# Reshaping a nanobody's grip on IsdA, one round at a time

The surface at stake is an exposed strand of the target with an aromatic patch beside it and two loops at its edges. It is mostly greasy, with polar backbone available along the strand. The target is iron-regulated surface determinant protein A (IsdA) from Listeriaceae; Isd proteins are best known for helping bacteria take iron from heme. The binder is a nanobody, a single antibody domain that reaches its target through three loops, CDR1 to CDR3.

Every structure and every outcome here is computed; nobody has measured binding, so each verdict is a prediction.

Target sequence: STLSDGIYTIPFVAKKANDDSNSSMQNYFNNPAWLKVKNGKKMVAMTVNDNKTVTALKTTLAGTLQDVKVVSEDKDANTRIVEFEVEDLNQPLAAHVNYEAPFNGSVYKGQADFRYVFDTAK

Starting nanobody: EVQLLESGGGLVQAGDSLRLSCAASGRILSGYILGWFRQAPGKEREFVAAIFGRTGSTYYADSVKGRFTISRDNAKNTVYLQMNSLKPEDTAIYYCAAPDSKRIIEVDSPDSWKYWGQGTQVTVSS

Structure prediction before any mutation:
Amino acid sequence: STLSDGIYTIPFVAKKANDDSNSSMQNYFNNPAWLKVKNGKKMVAMTVNDNKTVTALKTTLAGTLQDVKVVSEDKDANTRIVEFEVEDLNQPLAAHVNYEAPFNGSVYKGQADFRYVFDTAK
Amino acid sequence: EVQLLESGGGLVQAGDSLRLSCAASGRILSGYILGWFRQAPGKEREFVAAIFGRTGSTYYADSVKGRFTISRDNAKNTVYLQMNSLKPEDTAIYYCAAPDSKRIIEVDSPDSWKYWGQGTQVTVSS
């Protein structure tokens, strides 16, 4: 896409890593995300709306998964804002999540791959 | 559809503070982006500040950073603009706005915003 420099809000969906169906990870991110474009570099920010459950998040940059930047955290609201670079908004972005949930007095720990799919339609 | 109603404008002296309110109705819910724009006489409408998400991520125009604070009271479905250290250059009609949240929106472009209030006048005398 040929987005000019500026600040945008951008809708997205979370898709499963290996097919076109929605991932349950969709429920852990507020929509839309915000997007800053500067000199062609695209930085996405979004709210993780369950800070305790989503313990790590990585997105792909230059072919490797990298931890997203934590911009802010609000423990009272159980949220954090994360930021990551997106090389091509028109391609699914591979991502990885670690999560924890209470289970029978203990903690279930899991992980999943998924993809962010951004919608640049005006 | 959403309806937006600004209030709180007035005449103040340079250095004063003023708080604007934008009451939303018609299903602007927590999690949407809401913003403030302003228009001085003879100028185009310009972006001032926006807040989005339930926890209130914020963006500010460079000209107001550090002086203005945008916030939201979800219980009242109301967005506020706290304006401190006002300058004569802040004189304008201030508009509350909301986008169509189903599309990509260029935040600092007025043409990207779908719903607008009627505006409230802020005049800052020297």

Residues are numbered sequentially along each chain as shown, not by an antibody scheme. In the starting model, the binder's CDR3 does much of the work. I104 sits among the target's L3, Y8, I10, T120 and K122, while I104, I105 and V107 pair backbone to backbone with the target's A121, T9 and I7. R103 meets K122, and E106 lies against Y8. From CDR2, F52, S57 and Y59 cover the target's W34, Y59 also reaches I7, and T55 touches T79. CDR1 adds I33, against T9. This design is the first baseline.

## G31F, Y59W and I104A

This round puts a large aromatic at G31 in CDR1, swaps one aromatic for another at Y59 in CDR2, and trims I104 in CDR3 to alanine. The combination is predicted to be strongly deleterious, and the baseline stands. In the baseline, G31 only grazes the target's N31, Y59 covers I7 and W34, and I104 fills the greasy spot around Y8 and I10. The mutant has no reliable modelled placement, so its contacts cannot be read. Alanine's loss of greasy bulk at 104 may contribute, but the three mutations are not separated.

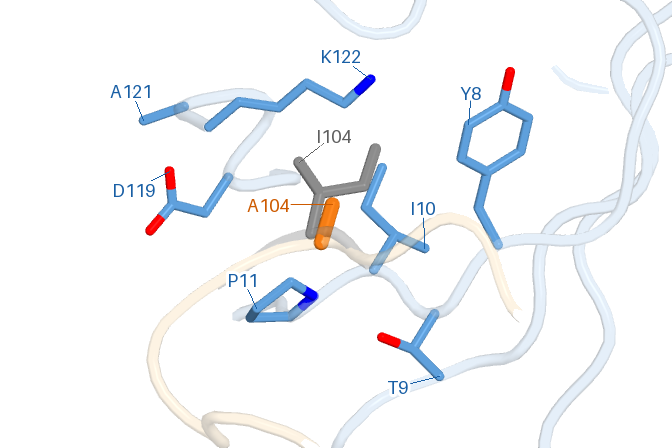
I104A in close-up, with the old side chain in gray, the new one in orange and target residues, including Y8, I10 and A121, in blue. Throughout, dashed lines are the polar contacts of just the one model drawn; the description keeps to bonds found in a majority of the models.

## Y59S and E106D

Here Y59 becomes a small polar serine, and E106 in CDR3 is shortened by one carbon to aspartate. The pair is a far poorer predicted binder than the baseline, which is kept. Y59 had covered the target's I7 and W34, and E106 had rested on Y8. No dependable pose replaces them. Serine cannot offer the broad aromatic face that tyrosine gives W34, a plausible part of the loss, though the share due to E106D is unknown.

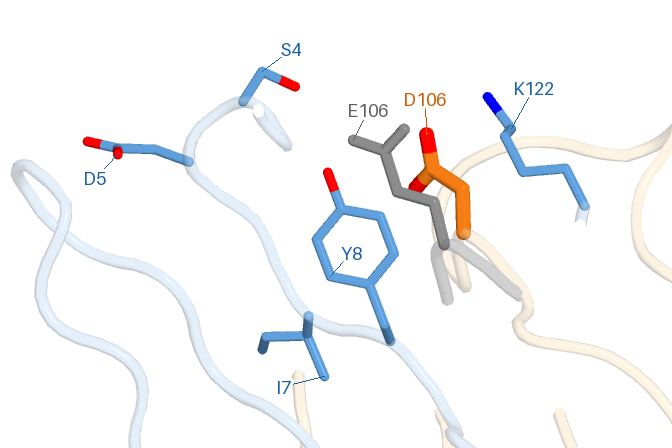
E106D in close-up, with target residues including D5, Y8 and K122.

## E106Y

One mutation this time: the acidic E106 becomes a bulky aromatic tyrosine. It is disfavored by the calculation, and the baseline is unchanged. E106 had lain against the target's Y8, a neighbor that might seem to welcome another ring. The model cannot settle on a trustworthy arrangement for Y106, so the contacts do not say why it falls short. Tyrosine's bulk may be hard to fit here.

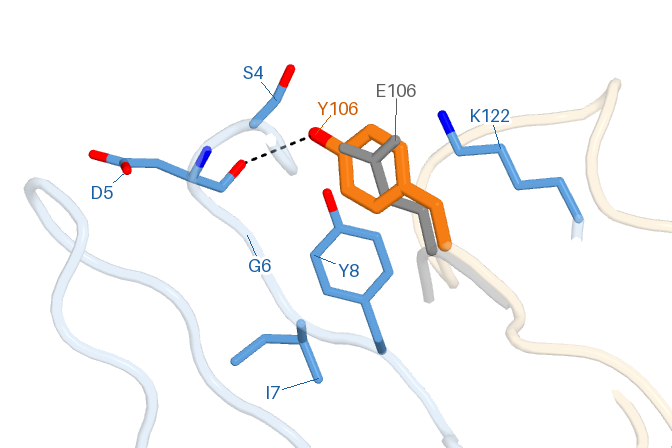
E106Y in close-up, with target residues including D5, I7 and Y8.

## R103L and I105T

Two neighbors in CDR3 change: R103 loses its charge to become leucine, and I105 becomes the smaller, more polar threonine. Together they are predicted to be neutral, and the baseline is not replaced. R103's side chain had hydrogen-bonded to the backbone of the target's K122; L103 makes no lasting contact. T105 keeps the backbone pairing with T9, which does not depend on the side chain. The pose also shifts, with I33 and A50 now meeting W34 and F47 meeting I7, while I33 leaves T9, T55 leaves T79 and I104 leaves L3. These gains may offset the losses.

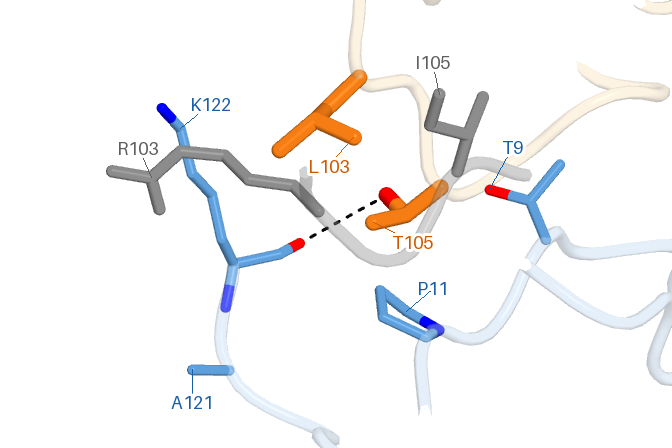
R103L and I105T in close-up, with target residues T9, P11, A121 and K122.

## T58I and S101K

T58 in CDR2 becomes greasy isoleucine, and S101 in CDR3 becomes a long, positively charged lysine. The double mutant is inferior by the score, so the earlier baseline continues. Neither position had much contact to lose: T58 grazes the target's W34 before and after, and S101's slight touch on P11 disappears. F52 even gains P32, and V107 gains W34. The listed contacts therefore do not explain the result, and neither mutation can be singled out.

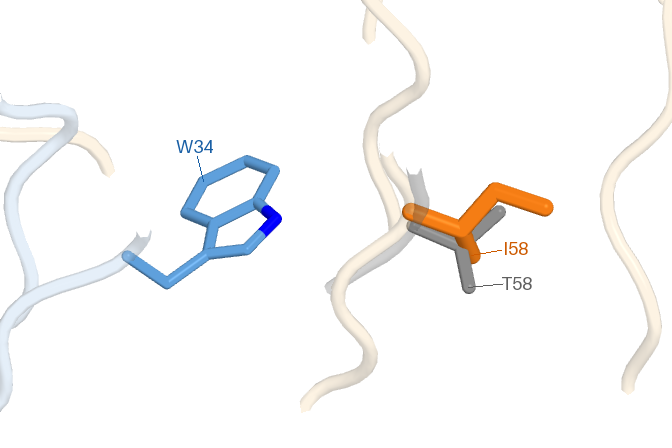
T58I near the target's W34, with the old binder laid onto the new pose.

## F52Y

At F52 in CDR2, tyrosine adds a hydroxyl to the same aromatic ring. The change is predicted to be tolerated, with no real difference from the baseline, which remains F52. The phenylalanine lies on the target's W34, whereas Y52 sits against N31 and P32. Meanwhile I33 moves from T9 to W34, T55 trades T79 for N30, and R103 picks up A121. An aromatic ring can evidently be accommodated on either side of this patch in the model, which may be why little changes.

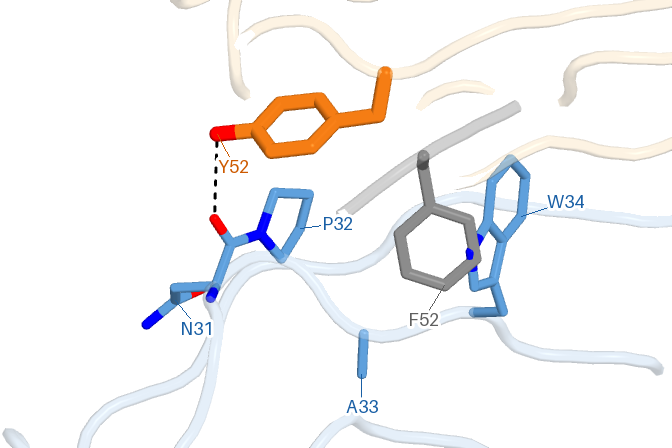
F52Y in close-up, with target residues N31, P32, A33 and W34.

## I33F and Y59D

I33 in CDR1 grows into phenylalanine, while Y59 becomes a negatively charged aspartate. This pair is a poorer predicted binder, and the baseline holds. F33 keeps the target's T9 and adds W34, but D59 keeps only I7 and gives up W34. S101 gains P32. A small charged group is a weak substitute for an aromatic ring beside W34, which may outweigh what F33 adds; the round cannot prove that division.

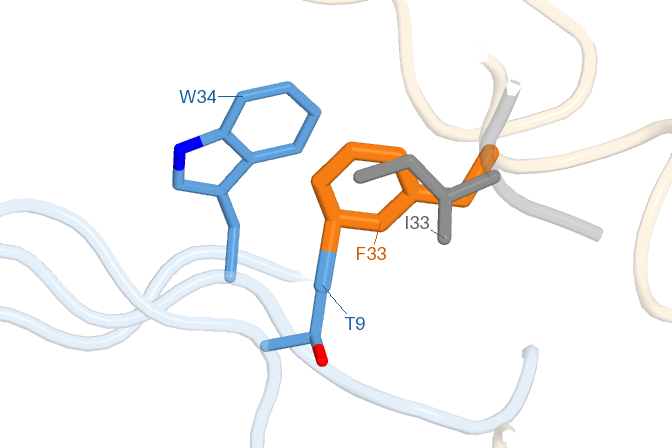
I33F in close-up, with target residues T9 and W34.

## Y59D, K102R and I104Q

Aspartate appears at 59 again, now with K102R, which preserves positive charge in CDR3, and I104Q, which makes a greasy residue polar. The calculation strongly disfavors the trio, and nothing is carried forward. K102 had only slight contact with the target's P11, but Y59 and I104 had covered much of the greasy surface. The mutant's placement is too uncertain to read. Putting polar groups at both 59 and 104 is a likely burden, although the effects remain tangled.

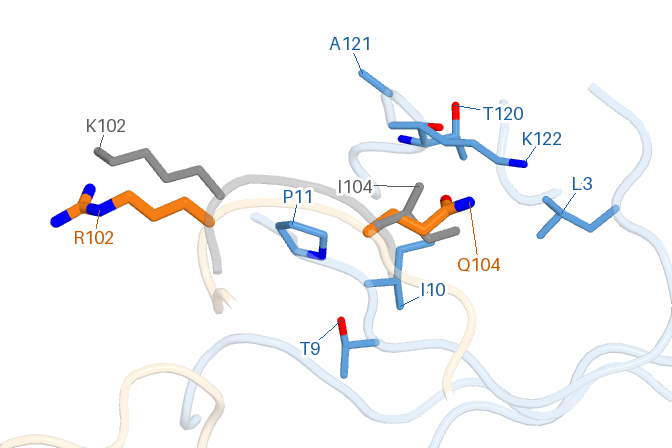
K102R and I104Q in close-up, with target residues including I10, P11, T120 and A121.

## Y59F, R103T and I104R

This round removes only the hydroxyl from Y59, shortens R103 to threonine, and places a charged arginine at I104. It is far inferior by the score, leaving the baseline in place. The starting contacts are those already described: Y59 on I7 and W34, R103 on K122, and I104 in its greasy surroundings. Again no confident arrangement emerges for the mutant. Arginine's charge suits that greasy spot poorly and also lies near the target's positive K122, a reasonable but unisolated suspect.

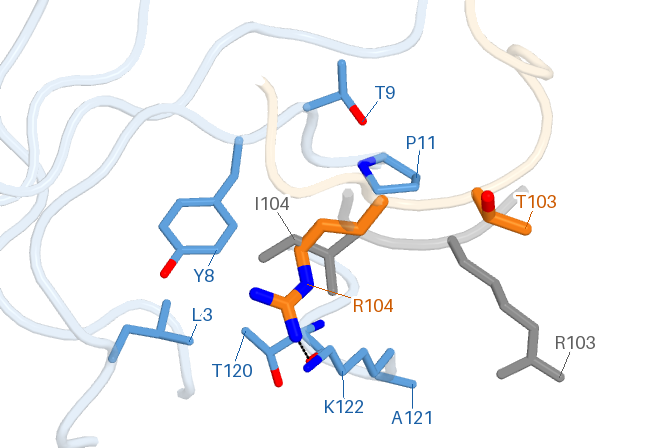
R103T and I104R in close-up, with target residues including Y8, T120 and K122.

## I104M and E106A

I104 becomes methionine, still greasy but more flexible, and E106 is cut back to alanine. Together they are predicted to be beneficial, and both enter the new baseline. M104 retains the target's L3, Y8, I10 and T120 and the backbone pairing with A121, losing only K122. A106 still touches Y8. I105 adds a backbone hydrogen bond to T9, while I33 lets go of T9. Methionine preserves the greasy character this spot seems to need, but the credit belongs to the pair.

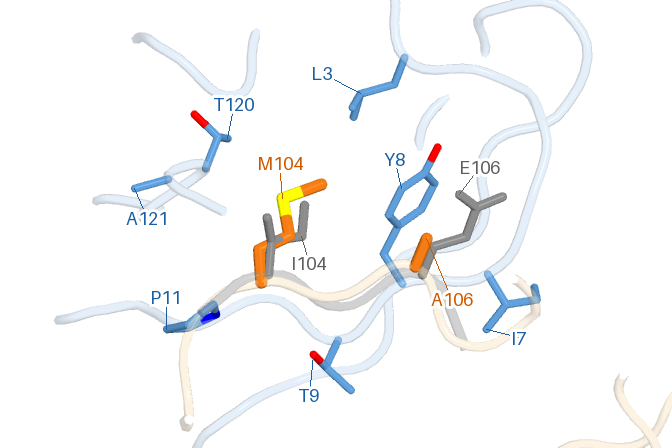
I104M and E106A in close-up, with target residues including L3, Y8, T120 and A121.

## S57G, Y59F and M104L

Against the new baseline, S57 in CDR2 loses its side chain, Y59 loses its hydroxyl, and M104 becomes leucine. The trio is disfavored by the calculation and is not kept. F59 still covers the target's I7 and W34, and L104 keeps M104's contacts while adding K122. The visible losses are S57's hydrogen bond to W34, with only a faint touch left at G57, and I105's extra backbone bond to T9. Losing serine's polar group may matter, but the round does not isolate it.

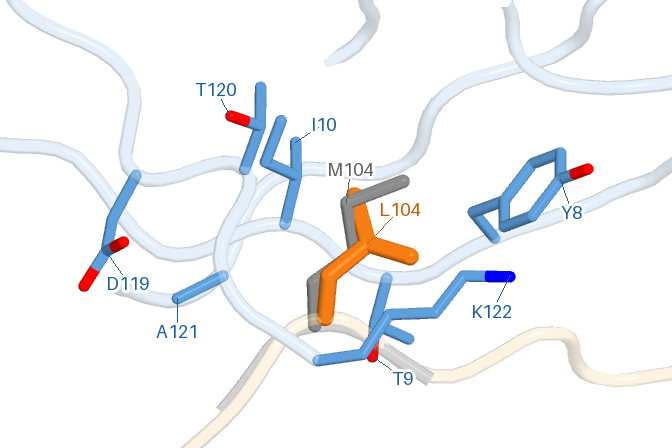
M104L in close-up, with target residues including Y8, I10, T120 and K122.

## A106K

A single mutation turns the small A106 into a long, positively charged lysine. It is predicted to be highly advantageous, and K106 joins the baseline. Alanine had only touched the target's Y8; lysine keeps that contact, and its side chain also hydrogen-bonds to the backbone of D5. Around it, A50 gains W34, while T58 and R103 gain backbone hydrogen bonds to W34 and T9. M104 gives up L3. Lysine's length and polar tip probably let it reach a partner that alanine cannot.

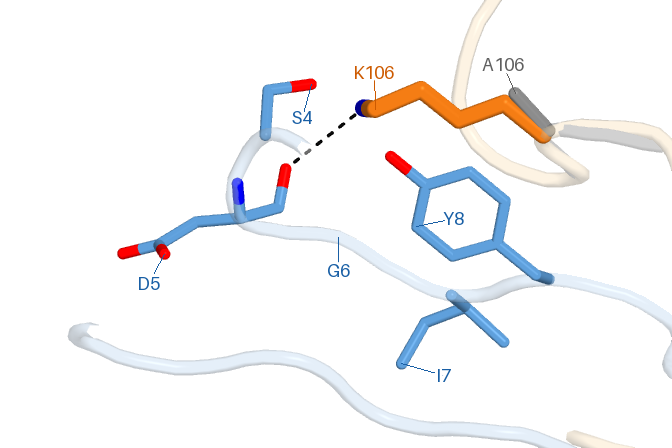
A106K in close-up, with target residues S4, D5, G6, I7 and Y8.

## L34I and D108S

L34 in CDR1 is reshaped to isoleucine, and D108 in CDR3 exchanges its negative charge for serine's neutral hydroxyl. The result is a much poorer predicted binder, so the baseline does not move. Yet residue 34 has no lasting target contact either way, and S108 keeps G6, I7 and the side-chain hydrogen bond to I7's backbone, even adding a backbone pairing. F47, M104 and K106 gain contacts with I7, L3 and S4. The contacts offer no explanation for so large a drop.

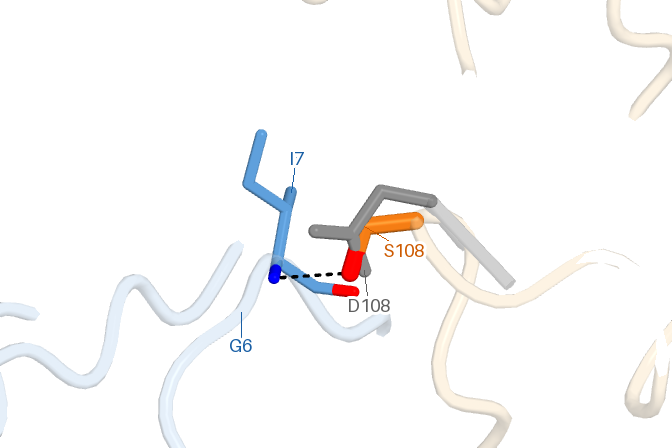
D108S in close-up, with target residues G6 and I7.

## Y32D, Y59R and D108Y

Three positions change character: Y32 in CDR1 becomes acidic, Y59 becomes basic, and D108 becomes aromatic. The set is predicted to be severely damaging, and the baseline is retained. Y32 had hydrogen-bonded to the target's T9 and rested on T9 and P32; D32 has no steady contact. R59 keeps W34 but loses I7, and Y108 retains only a glancing touch on I7, without D108's hydrogen bond. K106 gains S4, but W34 loses both A50 and T58's backbone bond. Losing two aromatic side chains from a greasy surface probably hurts, though no single mutation can be blamed.

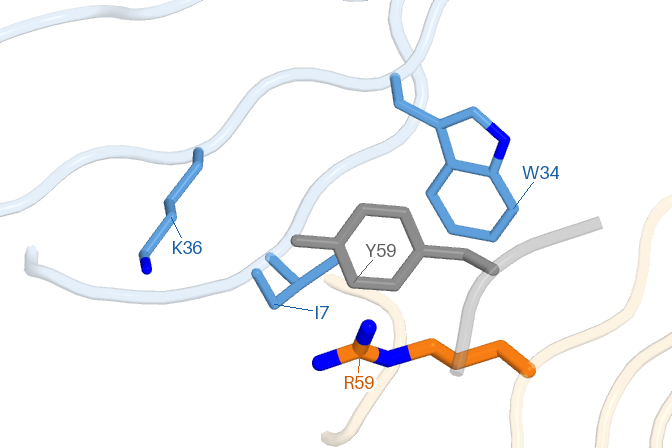
Y59R in close-up, with target residues I7, W34 and K36.

## T58R, P99V and R103G

T58 becomes arginine, P99 in CDR3 becomes valine, and R103 is stripped to glycine. The trio is favored by the calculation and becomes the baseline. R58 keeps the backbone hydrogen bond to the target's W34, and residue 99 has no steady contact before or after. G103 keeps its backbone bond to T9 but loses the arginine's contacts with A121 and K122. S57 now hydrogen-bonds to T47, F47 reaches I7, and I33 swaps W34 for T9; I105's side chain leaves T9. Removing a positive charge near K122 may help, but the gain cannot be divided among the three.

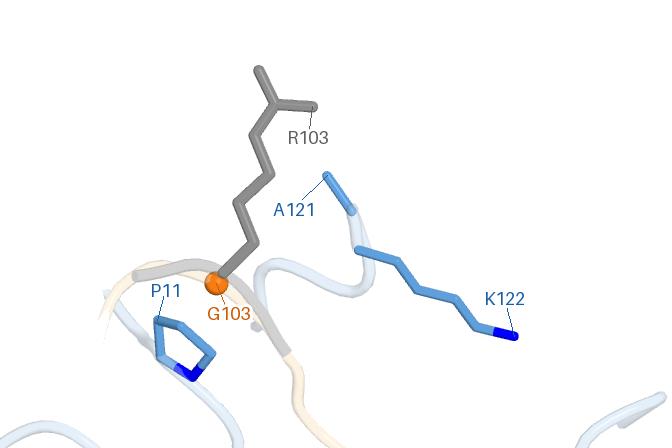
R103G in close-up, with target residues P11, A121 and K122.

## G103T and M104L

Threonine restores a small side chain at 103, and leucine takes the place of methionine at 104. The pair is predicted to be neutral, and the baseline keeps G103 and M104. T103 preserves the backbone bond to the target's T9 and adds K122. L104 gains L3 but loses I10, K122 and the backbone pairing with A121. I105 regains T9 as I33 leaves it. Leucine is still greasy, which may help it stand in for methionine despite the altered contacts.

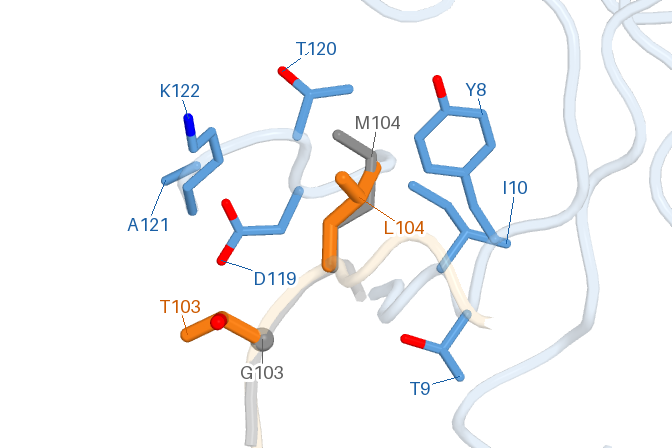
G103T and M104L in close-up, with target residues including Y8, T9, I10 and K122.

## S57I

Only S57 changes, from a small polar residue to a bulkier, greasy one. The calculation strongly disfavors it, and serine stays in the baseline. S57 had hydrogen-bonded to the target's N30 and T47. I57 instead lies against W34, A45, M46 and I81, so it gains greasy contact. The price is wider: R54 loses its bond to N31's backbone, T55 loses N30, and D62 loses its salt bridge with K36. Isoleucine cannot replace serine's side-chain hydrogen bonds, a likely part of the penalty.

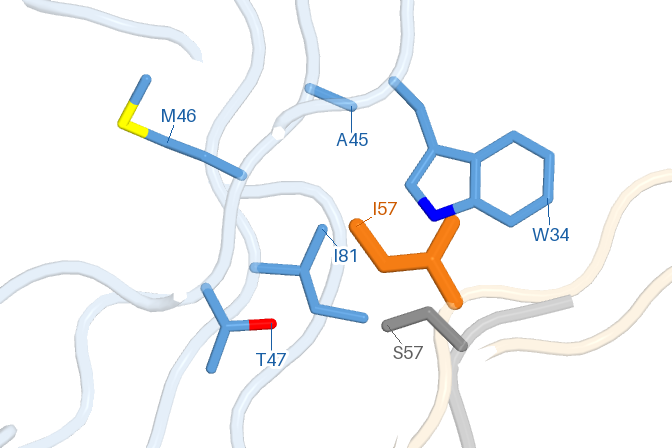
S57I in close-up, with the old binder laid onto the new pose and target residues including W34, A45 and T47.

## R54T

R54 in CDR2 is shortened to an uncharged threonine. The mutation is predicted to make essentially no difference, and the baseline retains arginine. R54's side chain had hydrogen-bonded to the backbone of the target's N31; T54 has no lasting contact. That bond therefore appears to contribute little to the predicted outcome, perhaps because it lies at a polar, solvent-exposed edge.

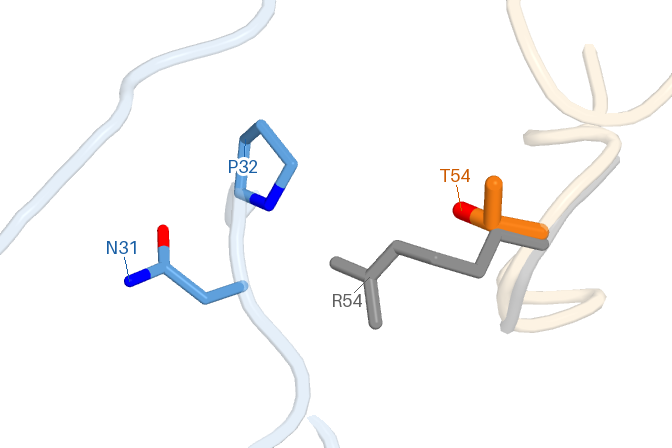
R54T in close-up, with target residues N31 and P32.

## The design that stands at the end

The overall best is the baseline set by T58R, P99V and R103G, which also carries I104M and the lysine at 106. It is a far better predicted binder than the starting nanobody.

Final nanobody: EVQLLESGGGLVQAGDSLRLSCAASGRILSGYILGWFRQAPGKEREFVAAIFGRTGSRYYADSVKGRFTISRDNAKNTVYLQMNSLKPEDTAIYYCAAVDSKGMIKVDSPDSWKYWGQGTQVTVSS

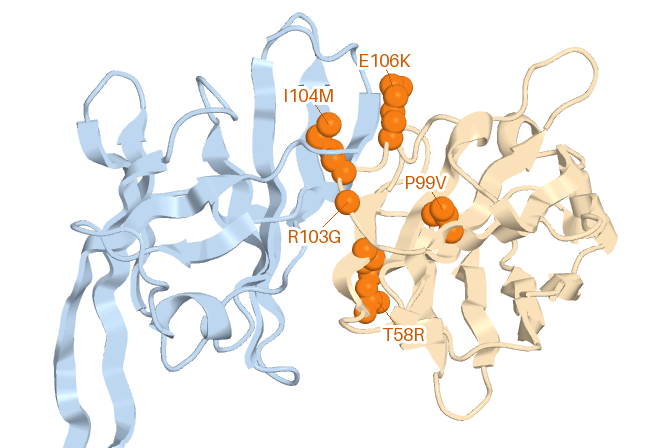
The whole final complex, with the target in pale blue, the binder in pale orange and the side chains that differ from the start as orange spheres.

## What this target wants from a binder

The predictions favor a CDR3 that pairs with the target's exposed strand and places the right side chains around it. Position 104 wants an uncharged, greasy side chain of fair size: methionine is in the best design and leucine is tolerated in one pairing, while every set containing alanine, glutamine or arginine there fares far worse. Position 106 has the clearest lesson, because lysine was tested alone: a long, positively charged side chain that reaches D5's backbone while touching Y8 is strongly favored over alanine. Tyrosine, also tested alone, is worse than the original glutamate.

On CDR2, the aromatic patch around W34 favors aromatic partners. Phenylalanine and tyrosine score alike at 52. Tyrosine is the safest choice at 59, since no set that changes it improves the prediction, though it was never changed alone. Position 57 favors small, polar serine; greasy isoleucine is strongly disfavored by itself despite its added contacts.

Some contacts matter less than they look. Position 103 tolerates several side chains, and glycine there belongs to the best design, so its backbone bond to T9 may be enough. Threonine is tolerated at 54 and, alongside R103L, at 105. Aspartate at 108 is worth keeping, with the caution that both of its replacements came with other mutations.

What to avoid, then, is charge or lost bulk at 104, small or charged replacements for the aromatic at 59, and greasy bulk at 57. Counting contacts alone is also a poor guide: some mutations here gain contacts and still fare worse in the predictions.